The target is a DUF2622 domain-containing protein from Cupriavidus.

Target sequence: MQYLARITIHNGTYLEYEALHQRMHAIGFVRVIRAANGVRYSLPDATYVGERFEAVAAVQQLVANQAKQAAPMRGTPQVFVCDYNLAAWSGLPVAK

Starting nanobody, numbered sequentially along the chain: QVQLQESGGGSVQAGGSLKLSCAASGRTSDINYMGWFRQAPGQDREFVATISRYGGAMYADSVKGRFTISRDNAKNTGYLQMNSLKPEDTAVYYCAATRDGPSFRESGYDYWGQGTQVTVSS

The predicted pose of the binder on its target:
């Protein structure tokens, strides 16, 4: 299933968000989405898409664990995960 | 451009093991995920496994516990260790790579090798 994840680390530093990006990448989540025509777009801050076999509750728990490990000295991170079939967007820059 | 070359295919008896390699060359910084697909005659390409440049791996249910994907970023080479092989594992195995997120579909991968044959006899 295809998932979108949105994460906020309260008062997170640049380095903590960089650690988050690498940890999310390790579980199959990236900050780039492809349009049907093949053009790649950069997602907004701390927004990820990924494909996983697990159901949404398990994916949310996996993501929450990665966010906590990226910034263990912060409070509980905000972690939203949903599955999706279709996505639409505007205003996103073309990814390099 | 990225070029991928598989090696290590061959014939083995059921229960045996093989290790496939995938050597990458060219713009290897474009490889975020490296994966393996397989295709038996008359079938679509089937997802087998993929691995992040940071080491996280994902597997199809049919190979979990038997196959292990790995990569050596310094050598730009991926590996698929295949243990407890079954006749159903007989296929051409393709290495694939993508600049973006992993996919269970072949359309999600930007670069492909030419394939290596694996034959498992009963």
């Amino acid at each position: 299933m295809q998932y979108l994840a949105r994460i906020t680390i309260h008062n997170g530093t640049y380095l903590e968000y960089e650690a988050l990006h690498q940890r999310m990448h390790a579980i199959g989540f990236v900050r780039v989405i492809r349009a049907a025509n093949g053009v790649r777009y950069s997602l907004p801050d701390a927004t990820y898409v990924g494909e996983r076999f697990e159901a949404v509750a398990a994916v949310q728990q996996l993501v929450a664990n990665q966010a906590k490990q990226a910034a263990p000295m912060r409070g509980t991170p905000q972690v939203f995960v949903c599955d999706y079939n279709l996505a639409a967007w505007s205003g996103l820059p073309v990814a390099k | 451009q990225v070029q991928l070359q598989e090696s290590g295919g061959g014939s083995v008896q059921a229960g045996g093991s093989l290790k496939l390699s995938c050597a990458a060359s060219g713009r290897t910084s474009d490889i975020n995920y490296m994966g393996w697909f397989r295709q038996a005659p008359g079938q679509d390409r089937e997802f087998v496994a993929t691995i992040s440049r940071y080491g996280g791996a994902m597997y199809a249910d049919s190979v979990k516990g038997r196959f292990t994907i790995s990569r050596d970023n310094a050598k730009n080479t991926g590996y698929l260790q295949m243990n407890s092989l079954k006749p159903e594992d007989t296929a051409v195995y393709y290495c694939a790579a993508t600049r973006d997120g992993p996919s269970f579909r072949e359309s999600g991968y930007d670069y492909w090798g030419q394939g290596t044959q694996v034959t498992v006899s009963s």

All structures here are predicted, and every outcome is computed from their interfaces rather than measured.

## Design 1: S103D

S103, in the binder's CDR3, forms a hydrogen bond with target E51. Its mutation to aspartate probably gives a worse binder and is not kept. The hydrogen bond disappears, and binder D100 loses its packing against target R34. Repulsion between D103 and the nearby acidic E51 is the likely cause.

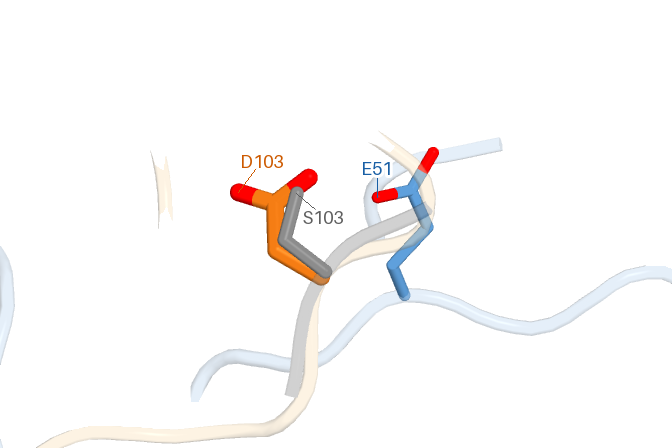
S103D beside target E51, with the old side chain in gray, the new one in orange and target residues in blue. Throughout, dashed lines are the polar contacts of just the one model drawn; a bond that most other predictions lack is treated as absent in the text.

## Design 2: M58I

M58 of CDR2 rests against target R52. The M58I mutant looks like an improvement in the predictions and becomes the parent sequence. Isoleucine retains that contact and adds target F53, suggesting that a branched hydrophobic side chain fits well beside this aromatic ring.

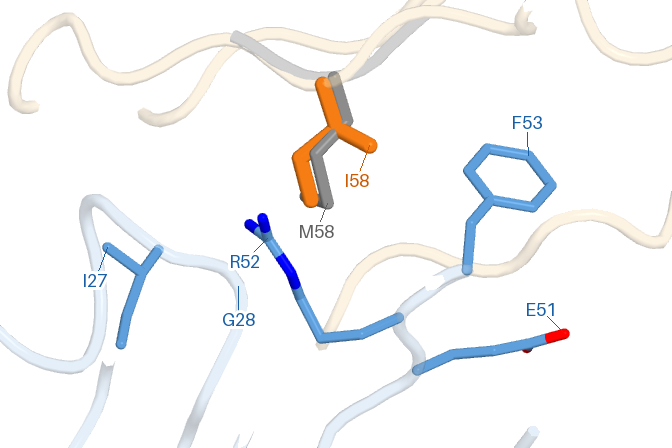
M58I with target I27, G28, E51, R52 and F53.

## Design 3: S52M

S52 of CDR2 hydrogen-bonds to target H25 and lies against both H25 and A26. S52M makes predicted binding much weaker and is discarded. No reliable bound arrangement emerges. Methionine lacks the hydroxyl and is probably too large for a position so close to the target helix.

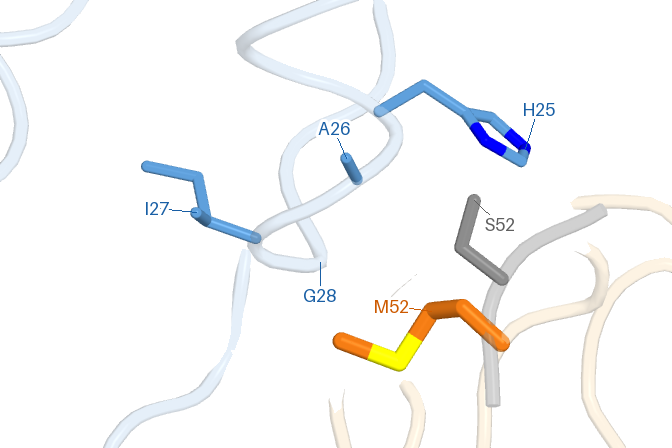
S52M with target H25, A26, I27 and G28.

## Design 4: N32T, R53K and P102K

Binder N32 (CDR1) and R53 (CDR2) only graze target H25, while P102 (CDR3) sits against target G28. The triple variant roughly ties with the parent sequence on predicted affinity and is not adopted.

T32 packs and hydrogen-bonds with H25, K53 remains marginal, and K102 meets target E51. Binder R99 and D100 gain contacts with the target's K96 backbone and V32, respectively. However, binder Y33 loses its hydrogen bond to the H25 side chain, and I58 leaves target R52. These gains and losses may cancel.

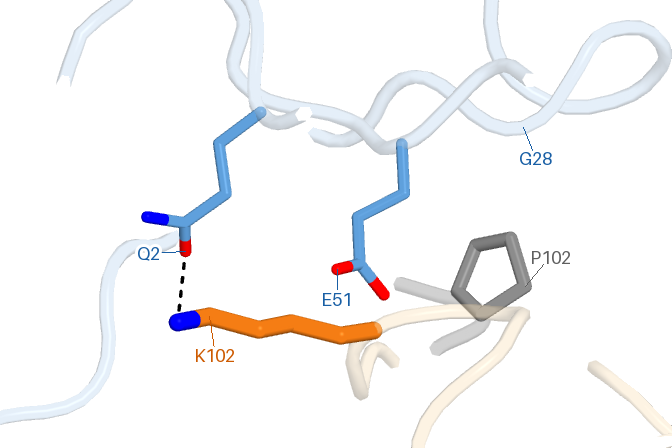
P102K with target Q2, G28 and E51.

## Design 5: G56Y, T98A and R105G

Binder G56 (CDR2), T98 and R105 (both CDR3) make glancing contact with target A26, R34 and Q2, respectively. Mutating all three probably yields a much worse binder, so the parent sequence stands.

Y56 spreads across target A26, I27, G28 and R52, hydrogen-bonding to the last, while A98 and G105 make no lasting contact. Binder N32 engages target H25, but Y33 loses its hydrogen bonds and packing there, and R99 approaches the like-charged target R34. Disruption around H25 may outweigh the added contacts, although no single mutation can be blamed.

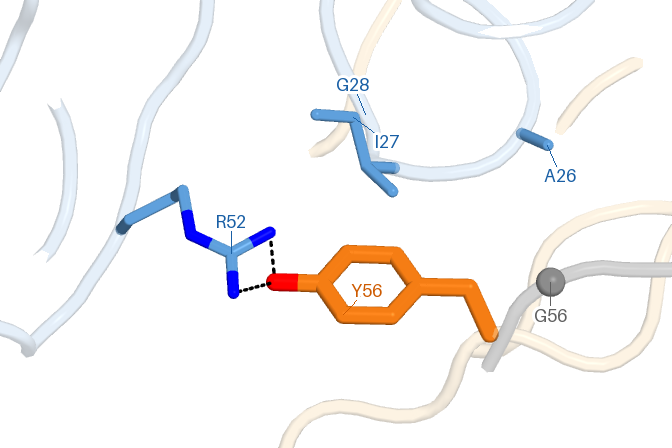
G56Y with target A26, I27, G28 and R52.

## Design 6: Y54R

Y54 of CDR2 lies against Q22 and H25 on the target helix. The Y54R mutant looks like a large step backward in the predictions and is dropped. The complex cannot be modelled with confidence. A flexible, charged side chain is plausibly a poor substitute for a flat ring on this surface.

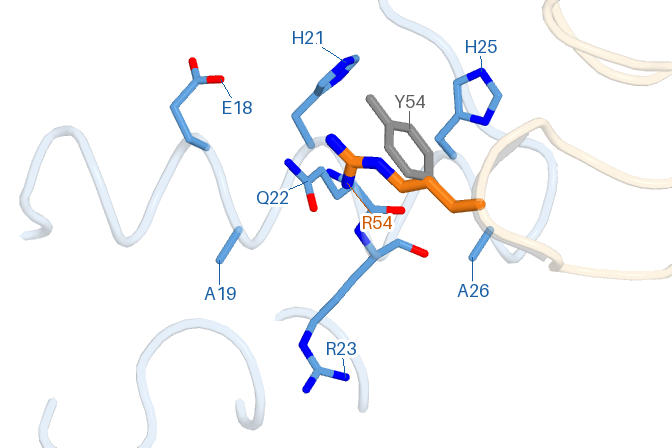
Y54R laid onto the parent sequence's pose, with target E18, A19, H21, Q22, R23, H25 and A26.

## Design 7: N32Q

Binder N32 sits at the limit of contact with target H25. N32Q makes predicted binding stronger and joins M58I in the parent sequence. Q32 hydrogen-bonds to H25, and binder D100 gains packing against target V32. The extra methylene probably brings the amide within reach of the histidine while leaving Y33's bonds intact.

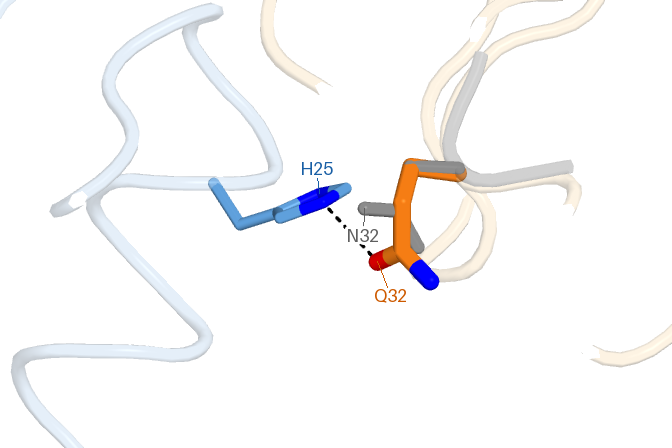
N32Q with target H25.

## Design 8: R53N, R99E and D100Q

Binder R53 now touches target H25. In CDR3, R99 lies against target R40 despite their like charges, and D100 forms salt bridges with target R34 and R40 while also contacting V32. The triple variant loses heavily to the parent sequence on predicted affinity and is rejected.

E99 forms a salt bridge with R40. Q100 stays against V32 and R40 and hydrogen-bonds to the target's K96 backbone, but the aspartate's salt bridges are gone. N53 scarcely reaches H25, and binder S52 leaves target A26. Moving the negative charge by one position may not compensate for neutralizing D100, though the effects cannot be separated.

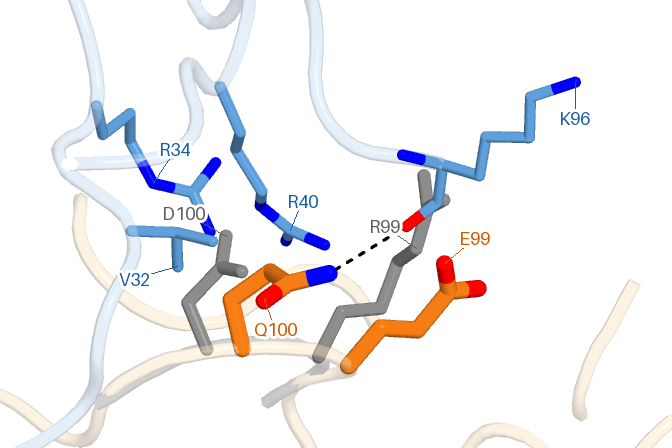
D100Q and R99E with target V32, R34, R40 and K96.

## Design 9: Y33D

Y33 of CDR1 hydrogen-bonds to both the backbone and side chain of target H25 and covers H25, G28 and V30. Y33D is probably a worse binder and is not retained.

D33 still bonds to and touches H25, but loses the backbone bond, G28 and V30. Binder Q32 and S52 also lose their bonds to H25, and D100 packs less against target R34, while Y54 gains target A26. The tyrosine ring thus appears both to span this patch and to position its neighbors.

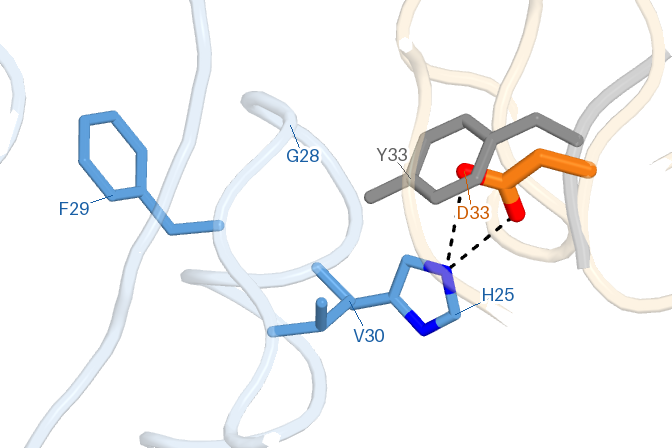
Y33D with target H25, G28, F29 and V30.

## Design 10: D30E

D30 of CDR1 has no persistent contact with the target. The D30E mutant looks essentially unchanged in the predictions, and the parent sequence stays. E30 also fails to engage the target, so a neutral result is reasonable for a mutation that preserves charge.

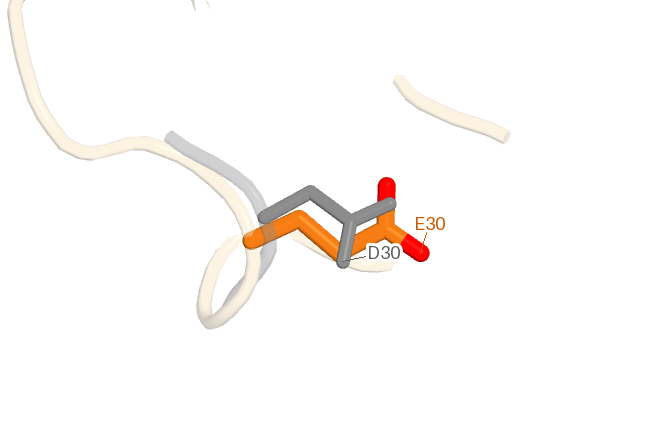
D30E, with no target residue close enough to be drawn.

## Design 11: D100K

Binder D100 pairs with target R34 and R40 and touches V32. D100K makes predicted binding far weaker and is discarded. The prediction offers no dependable placement for the binder. Lysine would put a positive charge beside two arginines, probably turning attraction into repulsion.

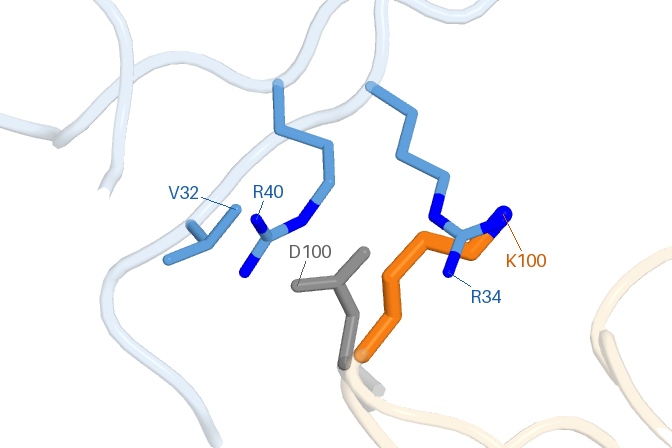
D100K laid onto the parent sequence's pose, with target V32, R34 and R40.

## Design 12: D100E

The same aspartate, bridging target R34 and R40, is here lengthened to glutamate. The variant loses to the parent sequence on predicted affinity and is set aside.

Both salt bridges survive, and binder R105 gains one with target E51. Yet E100 no longer packs against V32 or R34, and binder R99 loses its packing against R40. The site therefore seems to favor aspartate's compact shape as well as its charge.

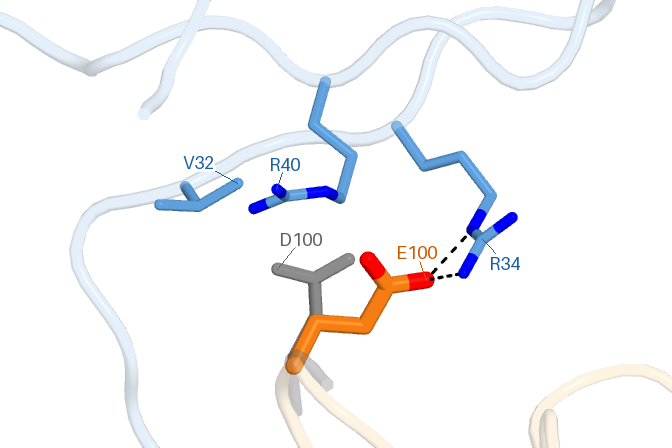
D100E with target V32, R34 and R40.

## Design 13: R53I, E106A and Y109W

Binder R53 rests against target H25, whereas E106 and Y109 of CDR3 have no stable target contact. Together, the three mutations probably give a better binder, and all enter the parent sequence. I53 only brushes H25, and neither A106 nor W109 engages the target. The contacts do not explain the gain, and no mutation can be credited individually.

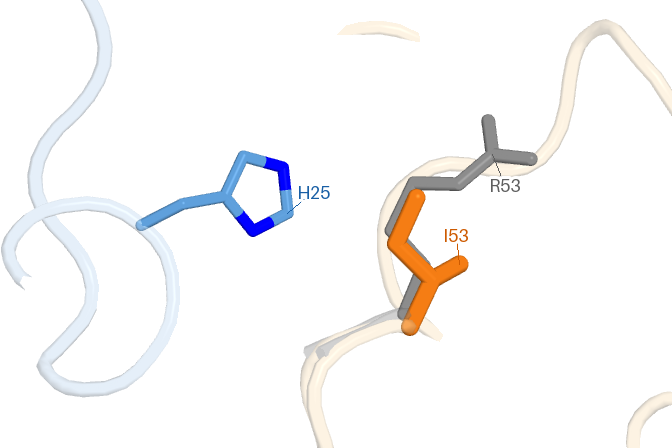
R53I with target H25.

## Design 14: Y54D

Binder Y54 still lies across target Q22 and H25. The Y54D mutant looks like a step backward in the predictions and is not kept. D54 hydrogen-bonds to H25 and touches target A26 but loses Q22, while binder S52 loses its bond to H25 and its contact with A26. As with arginine, a charged side chain seems unable to replace the ring's packing.

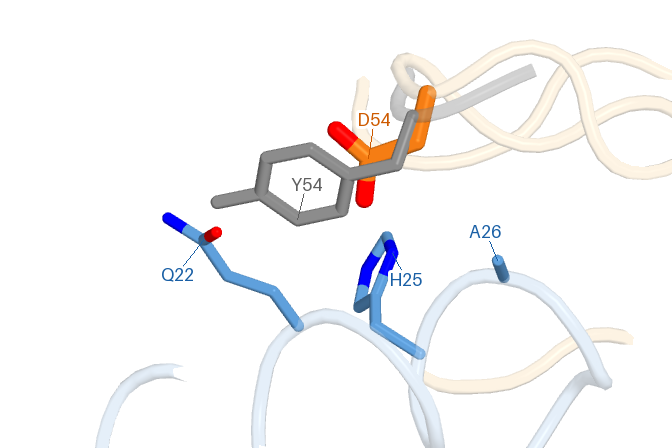
Y54D with target Q22, H25 and A26.

## Design 15: F104L

F104 of CDR3 nestles against target E51, R52 and F53, and its backbone hydrogen-bonds to E51. F104L leaves predicted binding about the same and is not carried forward. Leucine preserves all these contacts, suggesting that hydrophobic bulk suffices here without aromaticity.

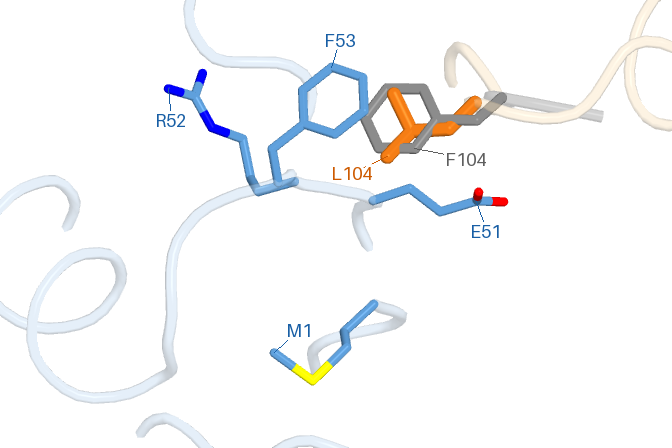
F104L with target M1, E51, R52 and F53.

## Design 16: Y54F

This mutation removes only the hydroxyl from binder Y54, which contacts target Q22 and H25. The variant ties with the parent sequence on predicted affinity, and tyrosine is retained. F54 makes the same contacts. Taken with Y54R and Y54D, this points to the ring as the useful feature.

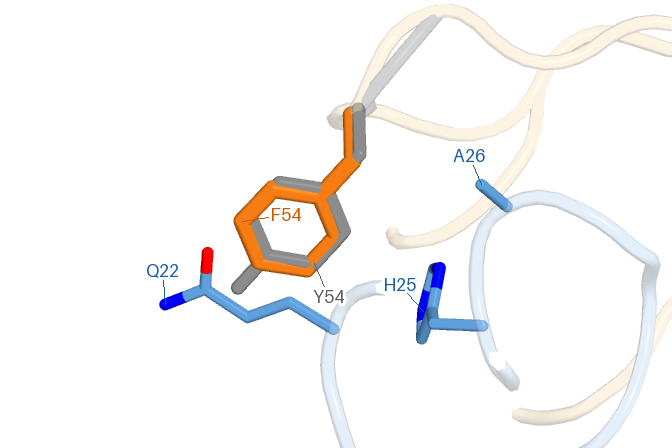
Y54F with target Q22, H25 and A26.

## Design 17: R99K

Binder R99 lies against the similarly charged target R40. R99K is probably a neutral change and is not adopted. Lysine reproduces both the packing and the proximity of like charges, so the two basic residues appear interchangeable here.

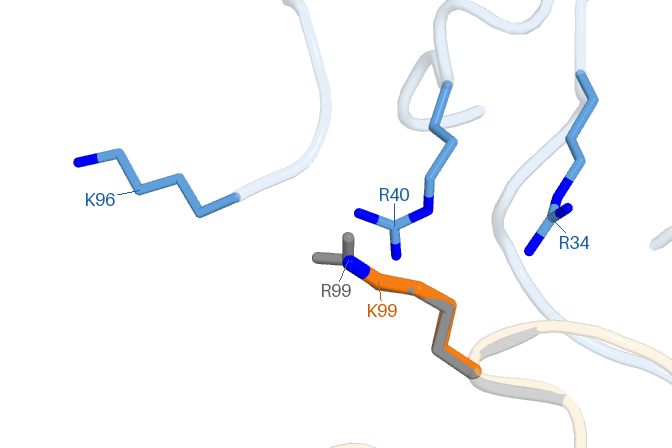
R99K with target R34, R40 and K96.

## Design 18: T98S

T98 of CDR3 makes only slight contact with target R34. The T98S mutant looks equivalent to the parent sequence in the predictions and does not replace it. S98 is just as peripheral, so the deleted methyl group probably contributes little.

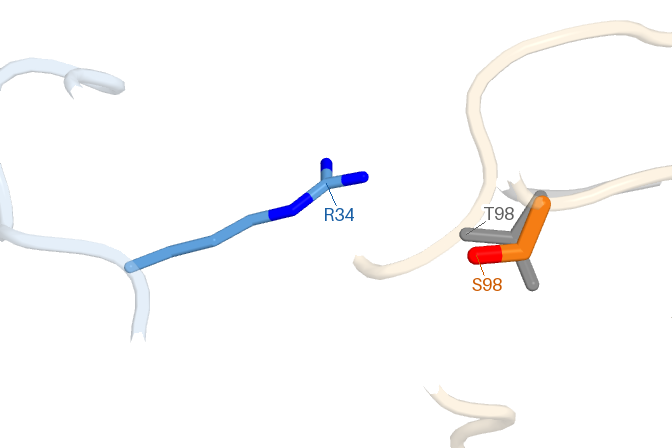
T98S with target R34.

## Design 19: Y33T, S52H and S103N

Binder Y33 and S52 both hydrogen-bond to target H25, with Y33 also covering G28 and V30 and S52 touching A26. Binder S103 bonds to target E51. The combined mutations make predicted binding much weaker and are rejected. No trustworthy complex is obtained. Shrinking position 33 while enlarging position 52 may disrupt the fit around H25, but individual contributions are unresolved.

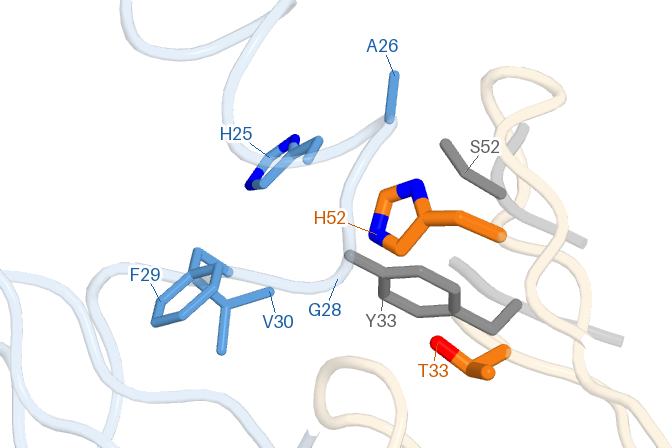
S52H and Y33T with target H25, A26, G28, F29 and V30.

## What the predictions favor

Design 13 is the best overall, carrying N32Q, R53I, M58I, E106A and Y109W. Its interface is modelled with confidence, and it is predicted to bind far better than the starting nanobody.

Final sequence: QVQLQESGGGSVQAGGSLKLSCAASGRTSDIQYMGWFRQAPGQDREFVATISIYGGAIYADSVKGRFTISRDNAKNTGYLQMNSLKPEDTAVYYCAATRDGPSFRASGWDYWGQGTQVTVSS

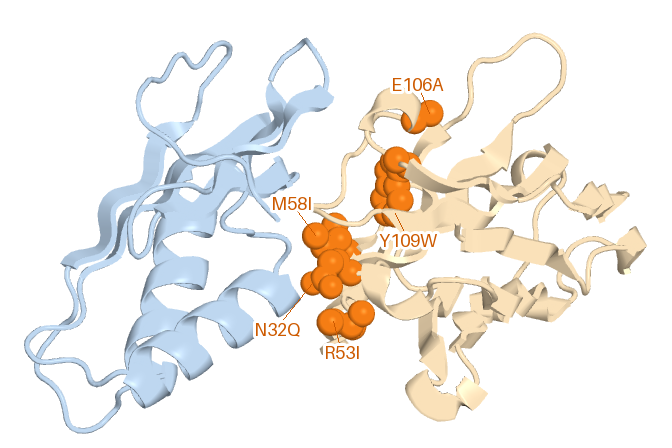
The final complex, with the target in pale blue, the binder in pale orange and side chains that differ from the start as orange spheres.

The predictions favor a binder that engages three patches. Around target H25, they prefer hydrogen bonds from binder Q32, Y33 and a small S52, with an aromatic ring at position 54. At target R34 and R40, they prefer aspartate at position 100, even over glutamate, and binder D110 supplies a further, untested salt bridge to R34. Along target E51 to F53, they favor isoleucine at 58, phenylalanine or leucine at 104 and an uncharged hydrogen-bonding serine at 103, with binder framework residue F47 also resting against F53.

Conservative mutations at binder positions 30, 98 and 99 make little predicted difference. The changes to avoid are added bulk at 52, replacement of the rings at 33 or 54 with charged residues, a positive charge at 100 and a negative charge at 103.